Q: This site on a carboxypeptidase regulatory-like domain-containing protein from Actinomycetota sets an exposed methionine and phenylalanine among arginines and acidic residues. How can a nanobody cover the oily patch while accommodating the charges around it?

The target sequence is: MRGARRRRRPRITLERQPDGAPKTGLFTEPVRVTRLEPLATEVVEAGRHRVAFQVEVKDAEGRRCSDLAVDARITGPERAATVQGATDMFGRVRIRMTGPAGDYTLEVLEVAAKGLAFDREAGPTTAAVTVPDS

The starting nanobody is: QVQLQESGGGLVEAGGSLRLSCLGSGLISSLREVGWFRQAPGKEREFVASIESANGRTNYADSVKGRFTISRDNAKNTVYLQMSSLKPEDTAVYYCAGQDERGNNVWGQGTQVTVSS

Co-folded model of the target and the binder:
């Protein structure tokens, strides 16, 4: 779903600034992926690797966005999966897959929170890594 | 589990400097990322600065870039926040916080920084 123009505003007690401006980091600002990269791969047993990608999300003001849902497709040599994670206190989420050596890709499908828009063209949405045989 | 303890807060005049320290009870380098957040009265907690453990990359909120510097001394198991050119708007409780490899959050108790105009 295209992100709504409104940010998450669940409380009726939300305040406006004296000049009527909404609070910082609110629903009118789109979010974007600002960094998308593979992390160091871990060998979990012979021929099995834990592959991870880290996604970083910020708003248009460059603020870290925590608790946003990130939907991603991760594709490896033997399968693909759609997974969801939430950004942490630093605005990051890790998407993982365990599998054999080979090519892995991540595609960010959606970044969602109540009322926030996702600007998929404002940053990277795909990343890849090749896991060598070990 | 790592526990975090802040120190170095206090009262300082606008334009002044202050250094906050965050000491770990376990290895701070075992955290994925460690940094500082702050919360002023009546406002939401906001990110200030952090260091990523894997690559040493530092991150700053736009509001503090050029004025604050985060650093880490692994031998002392301590993360520092050097604050310069302080403004009344920097008045807040400053928290050291981090995330471990399992995704758990670790928070210090906070230290008050008050910048007088």
């Amino acid at each position: 779903m295209r992100g709504a123009r409104r940010r998450r505003r669940p409380r009726i007690t939300l305040e406006r600034q004296p000049d009527g401006a909404p609070k910082t980091g609110l629903f009118t600002e789109p979010v974007r992926v600002t960094r998308l990269e593979p992390l160091a791969t871990e060998v979990v047993e012979a021929g099995r690797h834990r592959v991870a990608f880290q996604v970083e999300v910020k708003d248009a003001e460059g603020r870290r966005c925590s608790d946003l849902a990130v939907d991603a497709r991760i594709t490896g040599p033997e399968r693909a999966a759609t997974v969801q994670g939430a950004t942490d206190m630093f605005g990051r989420v890790r998407i993982r897959m365990t599998g054999p050596a080979g090519d892995y890709t991540l595609e960010v499908l959606e970044v969602a929170a109540k009322g926030l828009a996702f600007d998929r063209e404002a940053g990277p949405t795909t990343a890849a890594v090749t896991v060598p045989d070990s | 589990q790592v526990q975090l303890q802040e120190s170095g807060g206090g009262l300082v005049e606008a334009g002044g400097s202050l250094r906050l320290s965050c000491l770990g009870s376990g290895l701070i380098s075992s955290l994925r990322e460690v940094g500082w957040f702050r919360q002023a009265p009546g406002k939401e907690r906001e990110f200030v600065a952090s260091i990523e453990s894997a690559n040493g990359r530092t991150n700053y909120a736009d509001s503090v870039k050029g004025r604050f510097t985060i650093s880490r001394d692994n031998a002392k198991n301590t993360v520092y926040l050097q604050m310069s050119s302080l403004k009344p708007e920097d008045t807040a409780v400053y928290y050291c916080a981090g995330q471990d490899e399992r995704g758990n959050n670790v928070w210090g108790q906070g230290t008050q920084v008050t910048v007088s105009s």

A: All structures and outcomes here are computed, not measured. Numbering runs sequentially along each chain, without an antibody scheme. Initially, the binder's framework residues F37, F47 and W107 help cover the target's M89 and F90 loop, while its E33 and E52 pair with the target's R92.

Q: The first trial changes R to E at position 32 and V to I at position 34, in CDR1. What happens?

A: The pair is predicted to improve binding and becomes the working design. The binder's R32 lies near the target's positive R94 and R96, whereas E32 forms salt bridges with both, plausibly turning repulsion into attraction. Position 34 only grazes the target's F90 either way. The binder repositions, and its E33 replaces E101 as a partner of R94. This trial cannot separate the two replacements.

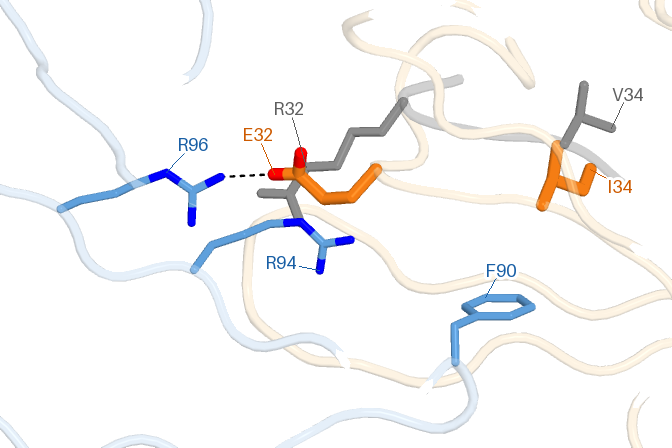
Replacements at 32 and 34 near target F90, R94 and R96, with old side chains gray, new ones orange and target residues blue. Each close-up shows one of several predicted models, with close polar atoms joined by dashes; a bond that most other predictions lack is treated as absent in the text.

Q: What about Q to I at position 99, in CDR3?

A: It is predicted to be highly advantageous and is carried forward. Glutamine touches the target's D88 and F90; isoleucine also reaches M89, probably covering the oily patch better. As the binder resettles, its N55 gains a hydrogen bond to the target's E37, and its E33 loses the bridge to R94.

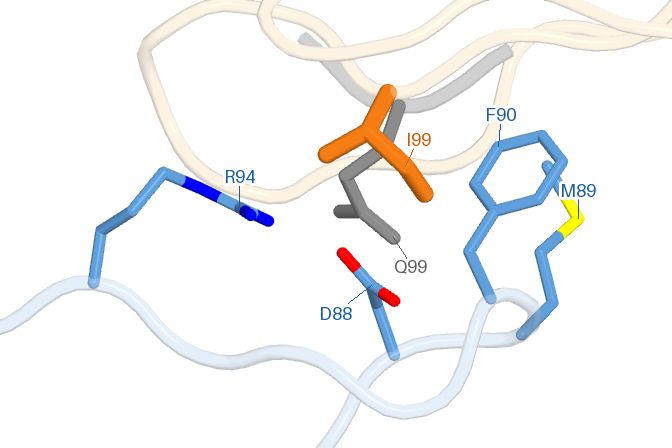
Q to I at 99, with target D88, M89, F90 and R94.

Q: And E to Y at position 33 with I to W at position 99?

A: Together they are predicted to be severely damaging. No reliable binding arrangement emerges. Tyrosine cannot reproduce E33's salt bridge to the target's R92, and tryptophan may crowd the loop, but either could be responsible.

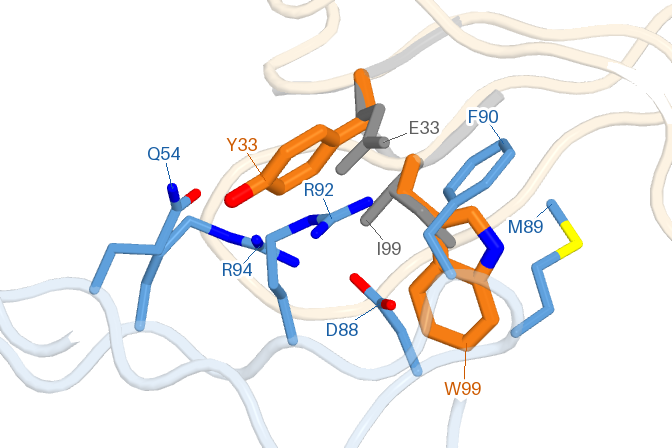
Y33 and W99 overlaid on the earlier pose, with target Q54, D88, M89, F90, R92 and R94.

Q: How do E to V at position 32 and I to E at position 99 fare?

A: They are predicted to impair binding. V32 still touches the target's R94 but cannot bridge to R96. E99 loses contact with M89 and brings negative charge near the target's D88. The binder's N55 also loses its hydrogen bond.

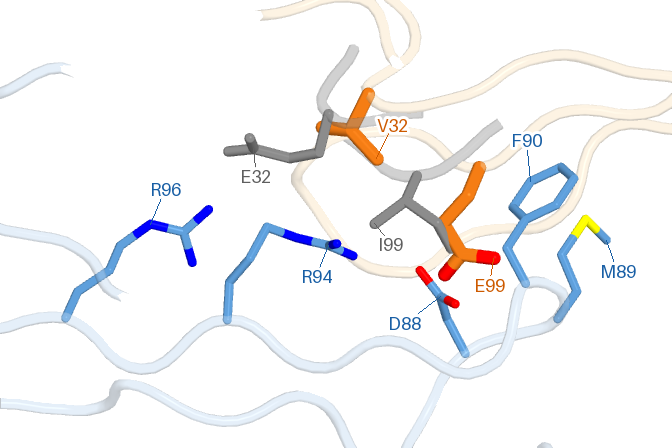
V32 and E99, with target D88, M89, F90, R94 and R96.

Q: What does A to R at position 97 do?

A: It is predicted to be strongly deleterious. This CDR3 alanine rests against the target's M89, and with arginine the complex cannot be modelled convincingly. A long, charged side chain probably fits poorly there.

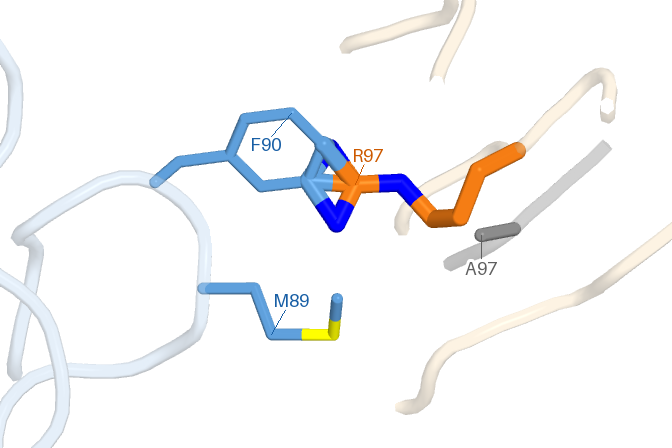
A to R at 97, with target M89 and F90.

Q: Suppose S becomes D at position 50, in CDR2, and E becomes D at position 101, in CDR3?

A: The combination is predicted to be damaging. D50 keeps serine's contact with the target's F90 and adds salt bridges to R64 and R92 as the binder moves. Neither residue at 101 makes a lasting contact. Burying a charge beside F90 might cost more than the bridges return, though neither replacement is isolated.

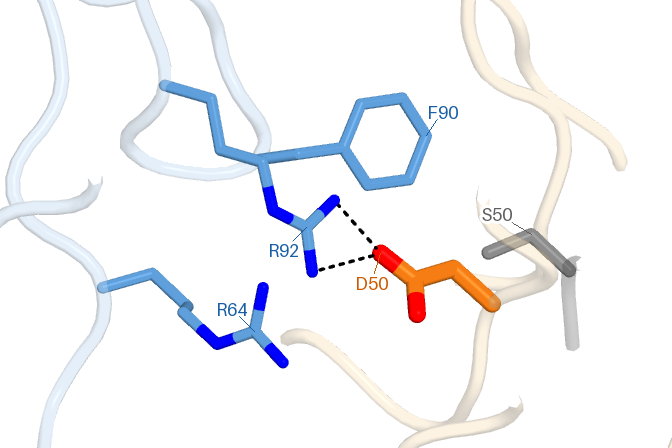
S to D at 50, with target R64, F90 and R92.

Q: What of E to M at position 33 with I to K at position 99?

A: These are predicted to impair binding greatly. The model finds no dependable placement. Methionine removes the charge that pairs with the target's R92, and lysine puts a charge by the oily patch; both may contribute.

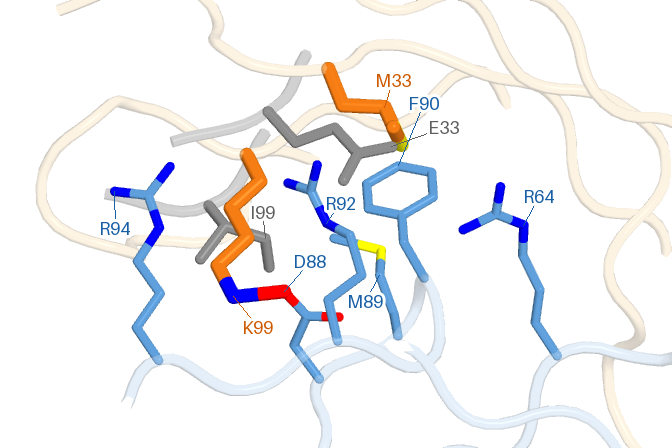
M33 and K99, with target R64, D88, M89, F90, R92 and R94.

Q: What if position 32 alone goes from E back to R?

A: The reversal is predicted to be deleterious. The salt bridge to the target's R96 gives way to positive charge near R94 and R96, despite added contacts from the binder's E33 and N59. This supports a contribution from E32 itself in the first trial.

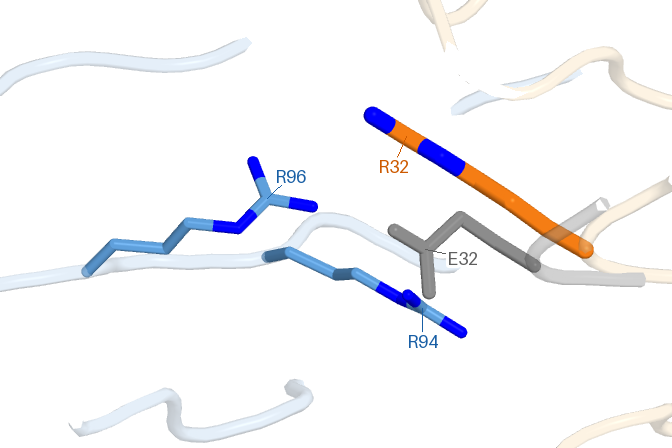
E to R at 32, with target R94 and R96.

Q: And G to Q at position 98, in CDR3?

A: It is predicted to be very damaging. Both residues only brush the target's M89 and F90, so local contacts explain little. Elsewhere, hydrogen bonds from the binder's E52 and N55 to the target's Q54 and E37 disappear. Glycine may permit a backbone shape the interface needs.

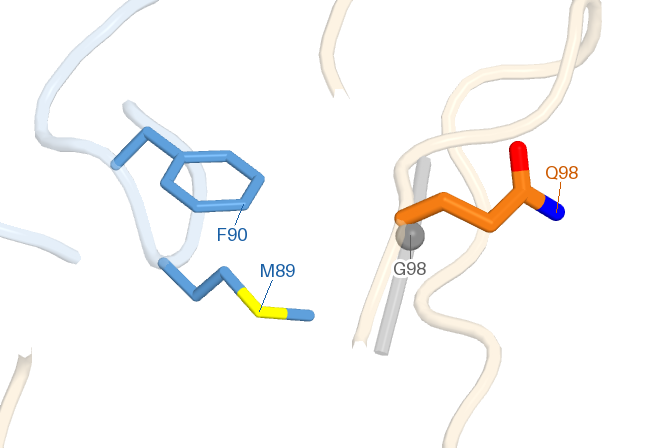
G to Q at 98, with target M89 and F90.

Q: How about E to D at position 52 and R to E at position 57, in CDR2?

A: This pair is predicted to impair binding sharply. E57 replaces a like-charge encounter with a salt bridge to the target's R35. The shorter D52 keeps its links to Q54 and R92 but loses its own bridge to R35 and its close packing against R92. The binder also moves. Lost reach at 52 is a possible cause, but is not isolated.

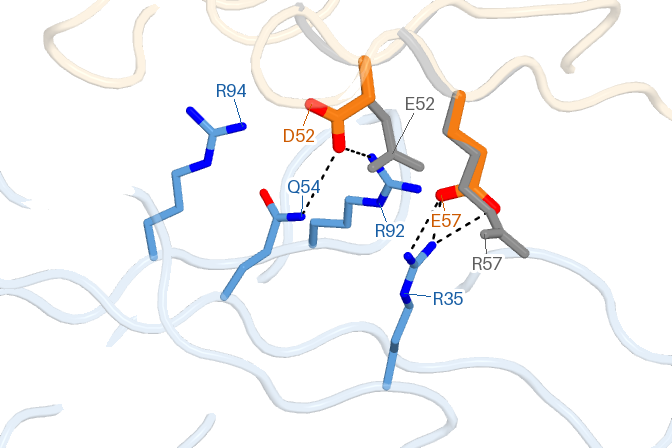
D52 and E57, with the old binder overlaid on the new pose and target R35, Q54, R92 and R94.

Q: What follows from E to Q at position 32 with I to G at position 99?

A: The replacements are predicted to be deleterious. Q32 offers the target's R96 a hydrogen bond instead of a salt bridge, and G99 gives up most contact with the loop. In the altered arrangement, the binder's E33 bridges to R94 but approaches the target's negative D88, and N55 loses its hydrogen bond.

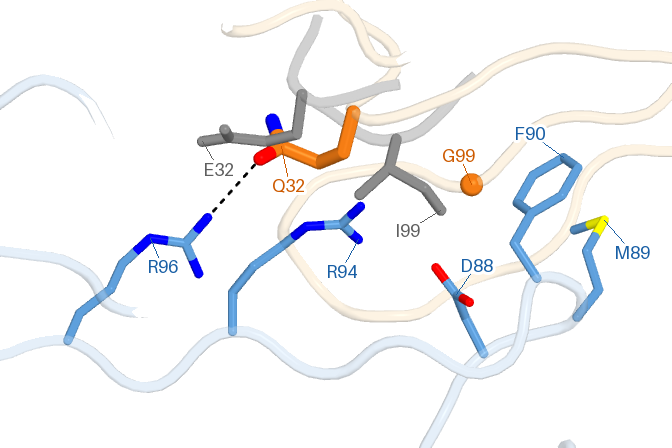
Q32 and G99, with target D88, M89, F90, R94 and R96.

Q: And S to R at position 50 with I to V at position 99?

A: Together they are predicted to be highly damaging. No trustworthy complex results. Arginine could crowd the target's F90 and repel R64 and R92, so valine's own effect remains unknown.

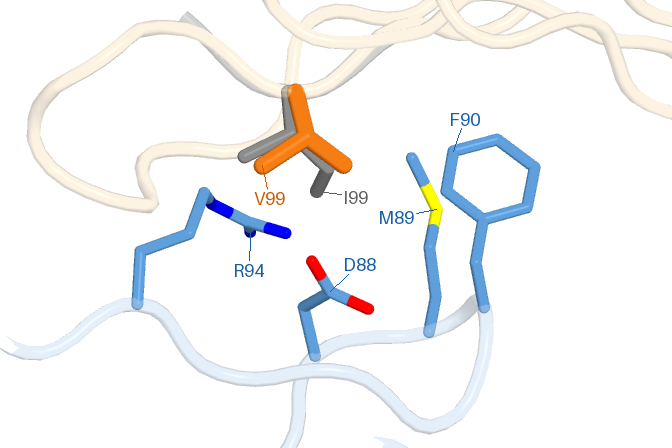
I to V at 99 overlaid on the earlier pose, with target D88, M89, F90 and R94.

Q: What about G to E at position 98?

A: It is predicted to impair binding severely. Glycine skims the target's M89 and F90, while glutamate leaves the binder's placement uncertain. Alongside the glutamine result, this suggests a limit on space or backbone shape.

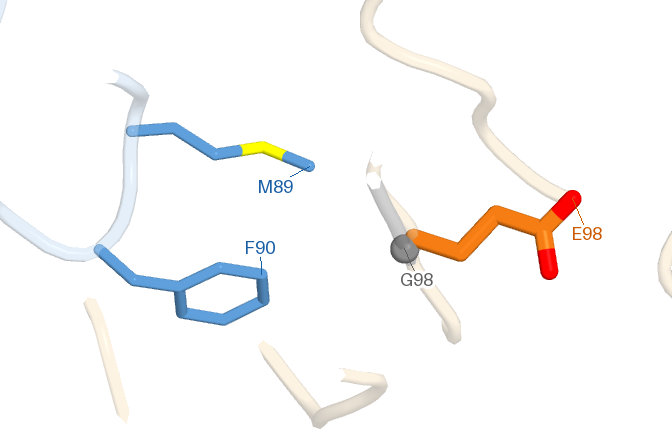
G to E at 98 overlaid on the earlier pose, with target M89 and F90.

Q: How does I to M at position 99 compare?

A: It is predicted to be strongly deleterious. Methionine touches the same target residues, D88, M89 and F90, and the binder's E33 even gains a bridge to R94. The contacts do not explain the loss; isoleucine's stiffer, branched shape may matter.

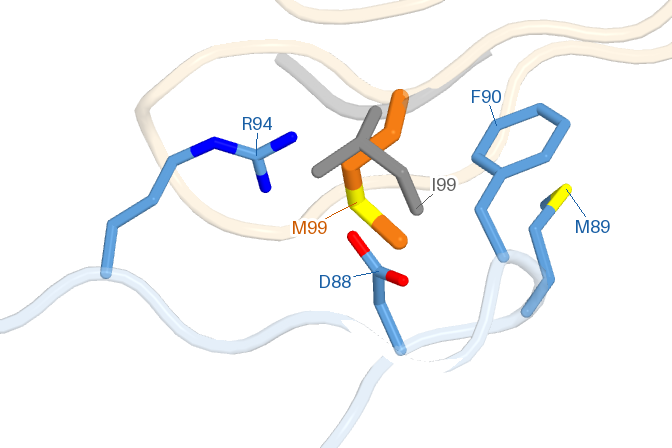
I to M at 99, with target D88, M89, F90 and R94.

Q: And I to E at position 99 by itself?

A: That is predicted to be very damaging. Glutamate again loses the target's M89 and sits near the negative D88, a likely mismatch. The contacts leave unclear why the penalty is milder when V32 accompanies it.

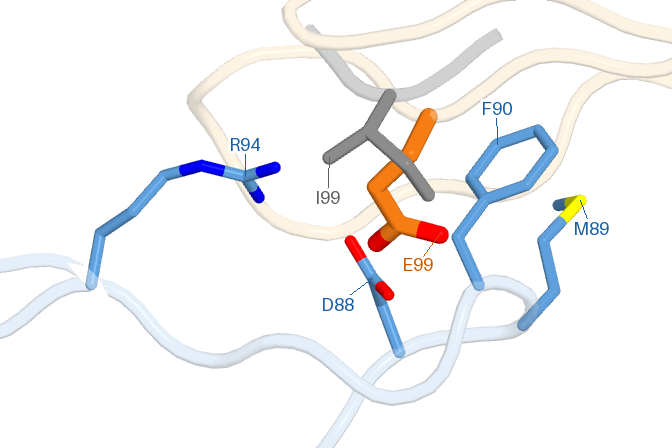
I to E at 99, with target D88, M89, F90 and R94.

Q: What does G to M at position 35, in CDR1, do?

A: It is predicted to impair binding greatly. Glycine lies just within reach of the target's F90, and methionine yields no credible arrangement, perhaps because it fills space the ring needs.

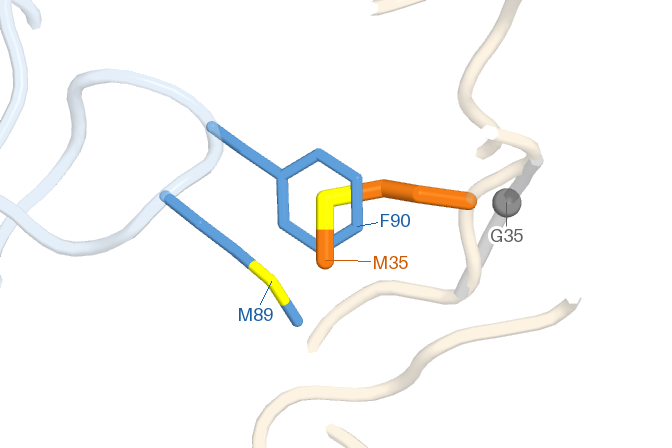
G to M at 35 overlaid on the earlier pose, with target M89 and F90.

Q: And E to D at position 33?

A: It is predicted to be markedly deleterious. Aspartate keeps the contact with the target's F90 and the bridge to R92, and adds a bridge to R94, but lies near the target's D88. Repulsion or poorer geometry from the shorter side chain may outweigh the gain.

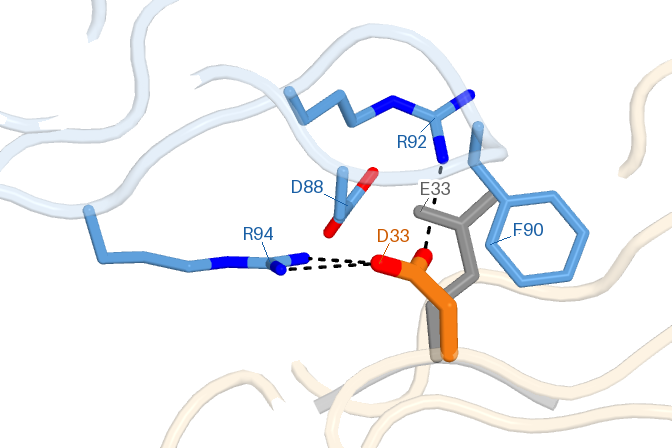
E to D at 33, with target D88, F90, R92 and R94.

Q: Which design comes out best overall?

A: The working design from the second trial, carrying E32, I34 and I99, is predicted to bind far better than the start, with a confidently modelled interface.

Its sequence is: QVQLQESGGGLVEAGGSLRLSCLGSGLISSLEEIGWFRQAPGKEREFVASIESANGRTNYADSVKGRFTISRDNAKNTVYLQMSSLKPEDTAVYYCAGIDERGNNVWGQGTQVTVSS

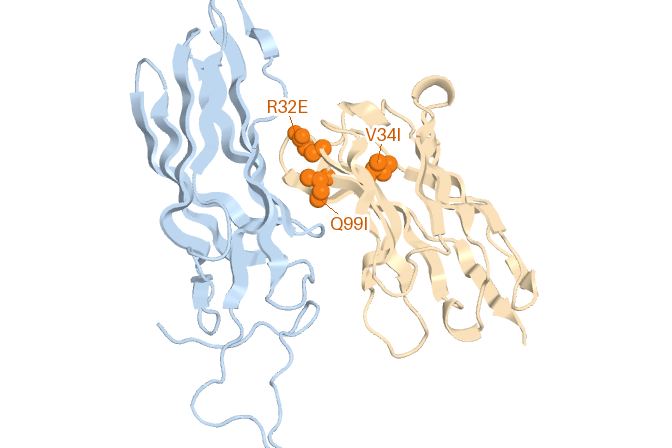
The final complex, with the target pale blue, the binder pale orange and side chains differing from the start as orange spheres.

Q: What does this target want from a binder?

A: The predictions favor a close, largely nonpolar cover over the target's M89 and F90. The binder's F37, F47, N105 and W107 contribute, with isoleucine preferred at 99, glycine at 35 and 98, and small residues retained at 50 and 97. Around that cover, they favor glutamates facing the target's arginines: E32 toward R96, E33 toward R92 and, less directly tested, E52 toward R35 and R92.

They disfavor positive charge at 32, acid near the target's D88 and long side chains at 35, 97 or 98. Extra salt bridges or similar chemistry do not ensure better predicted binding, as aspartate at 33 and methionine at 99 show.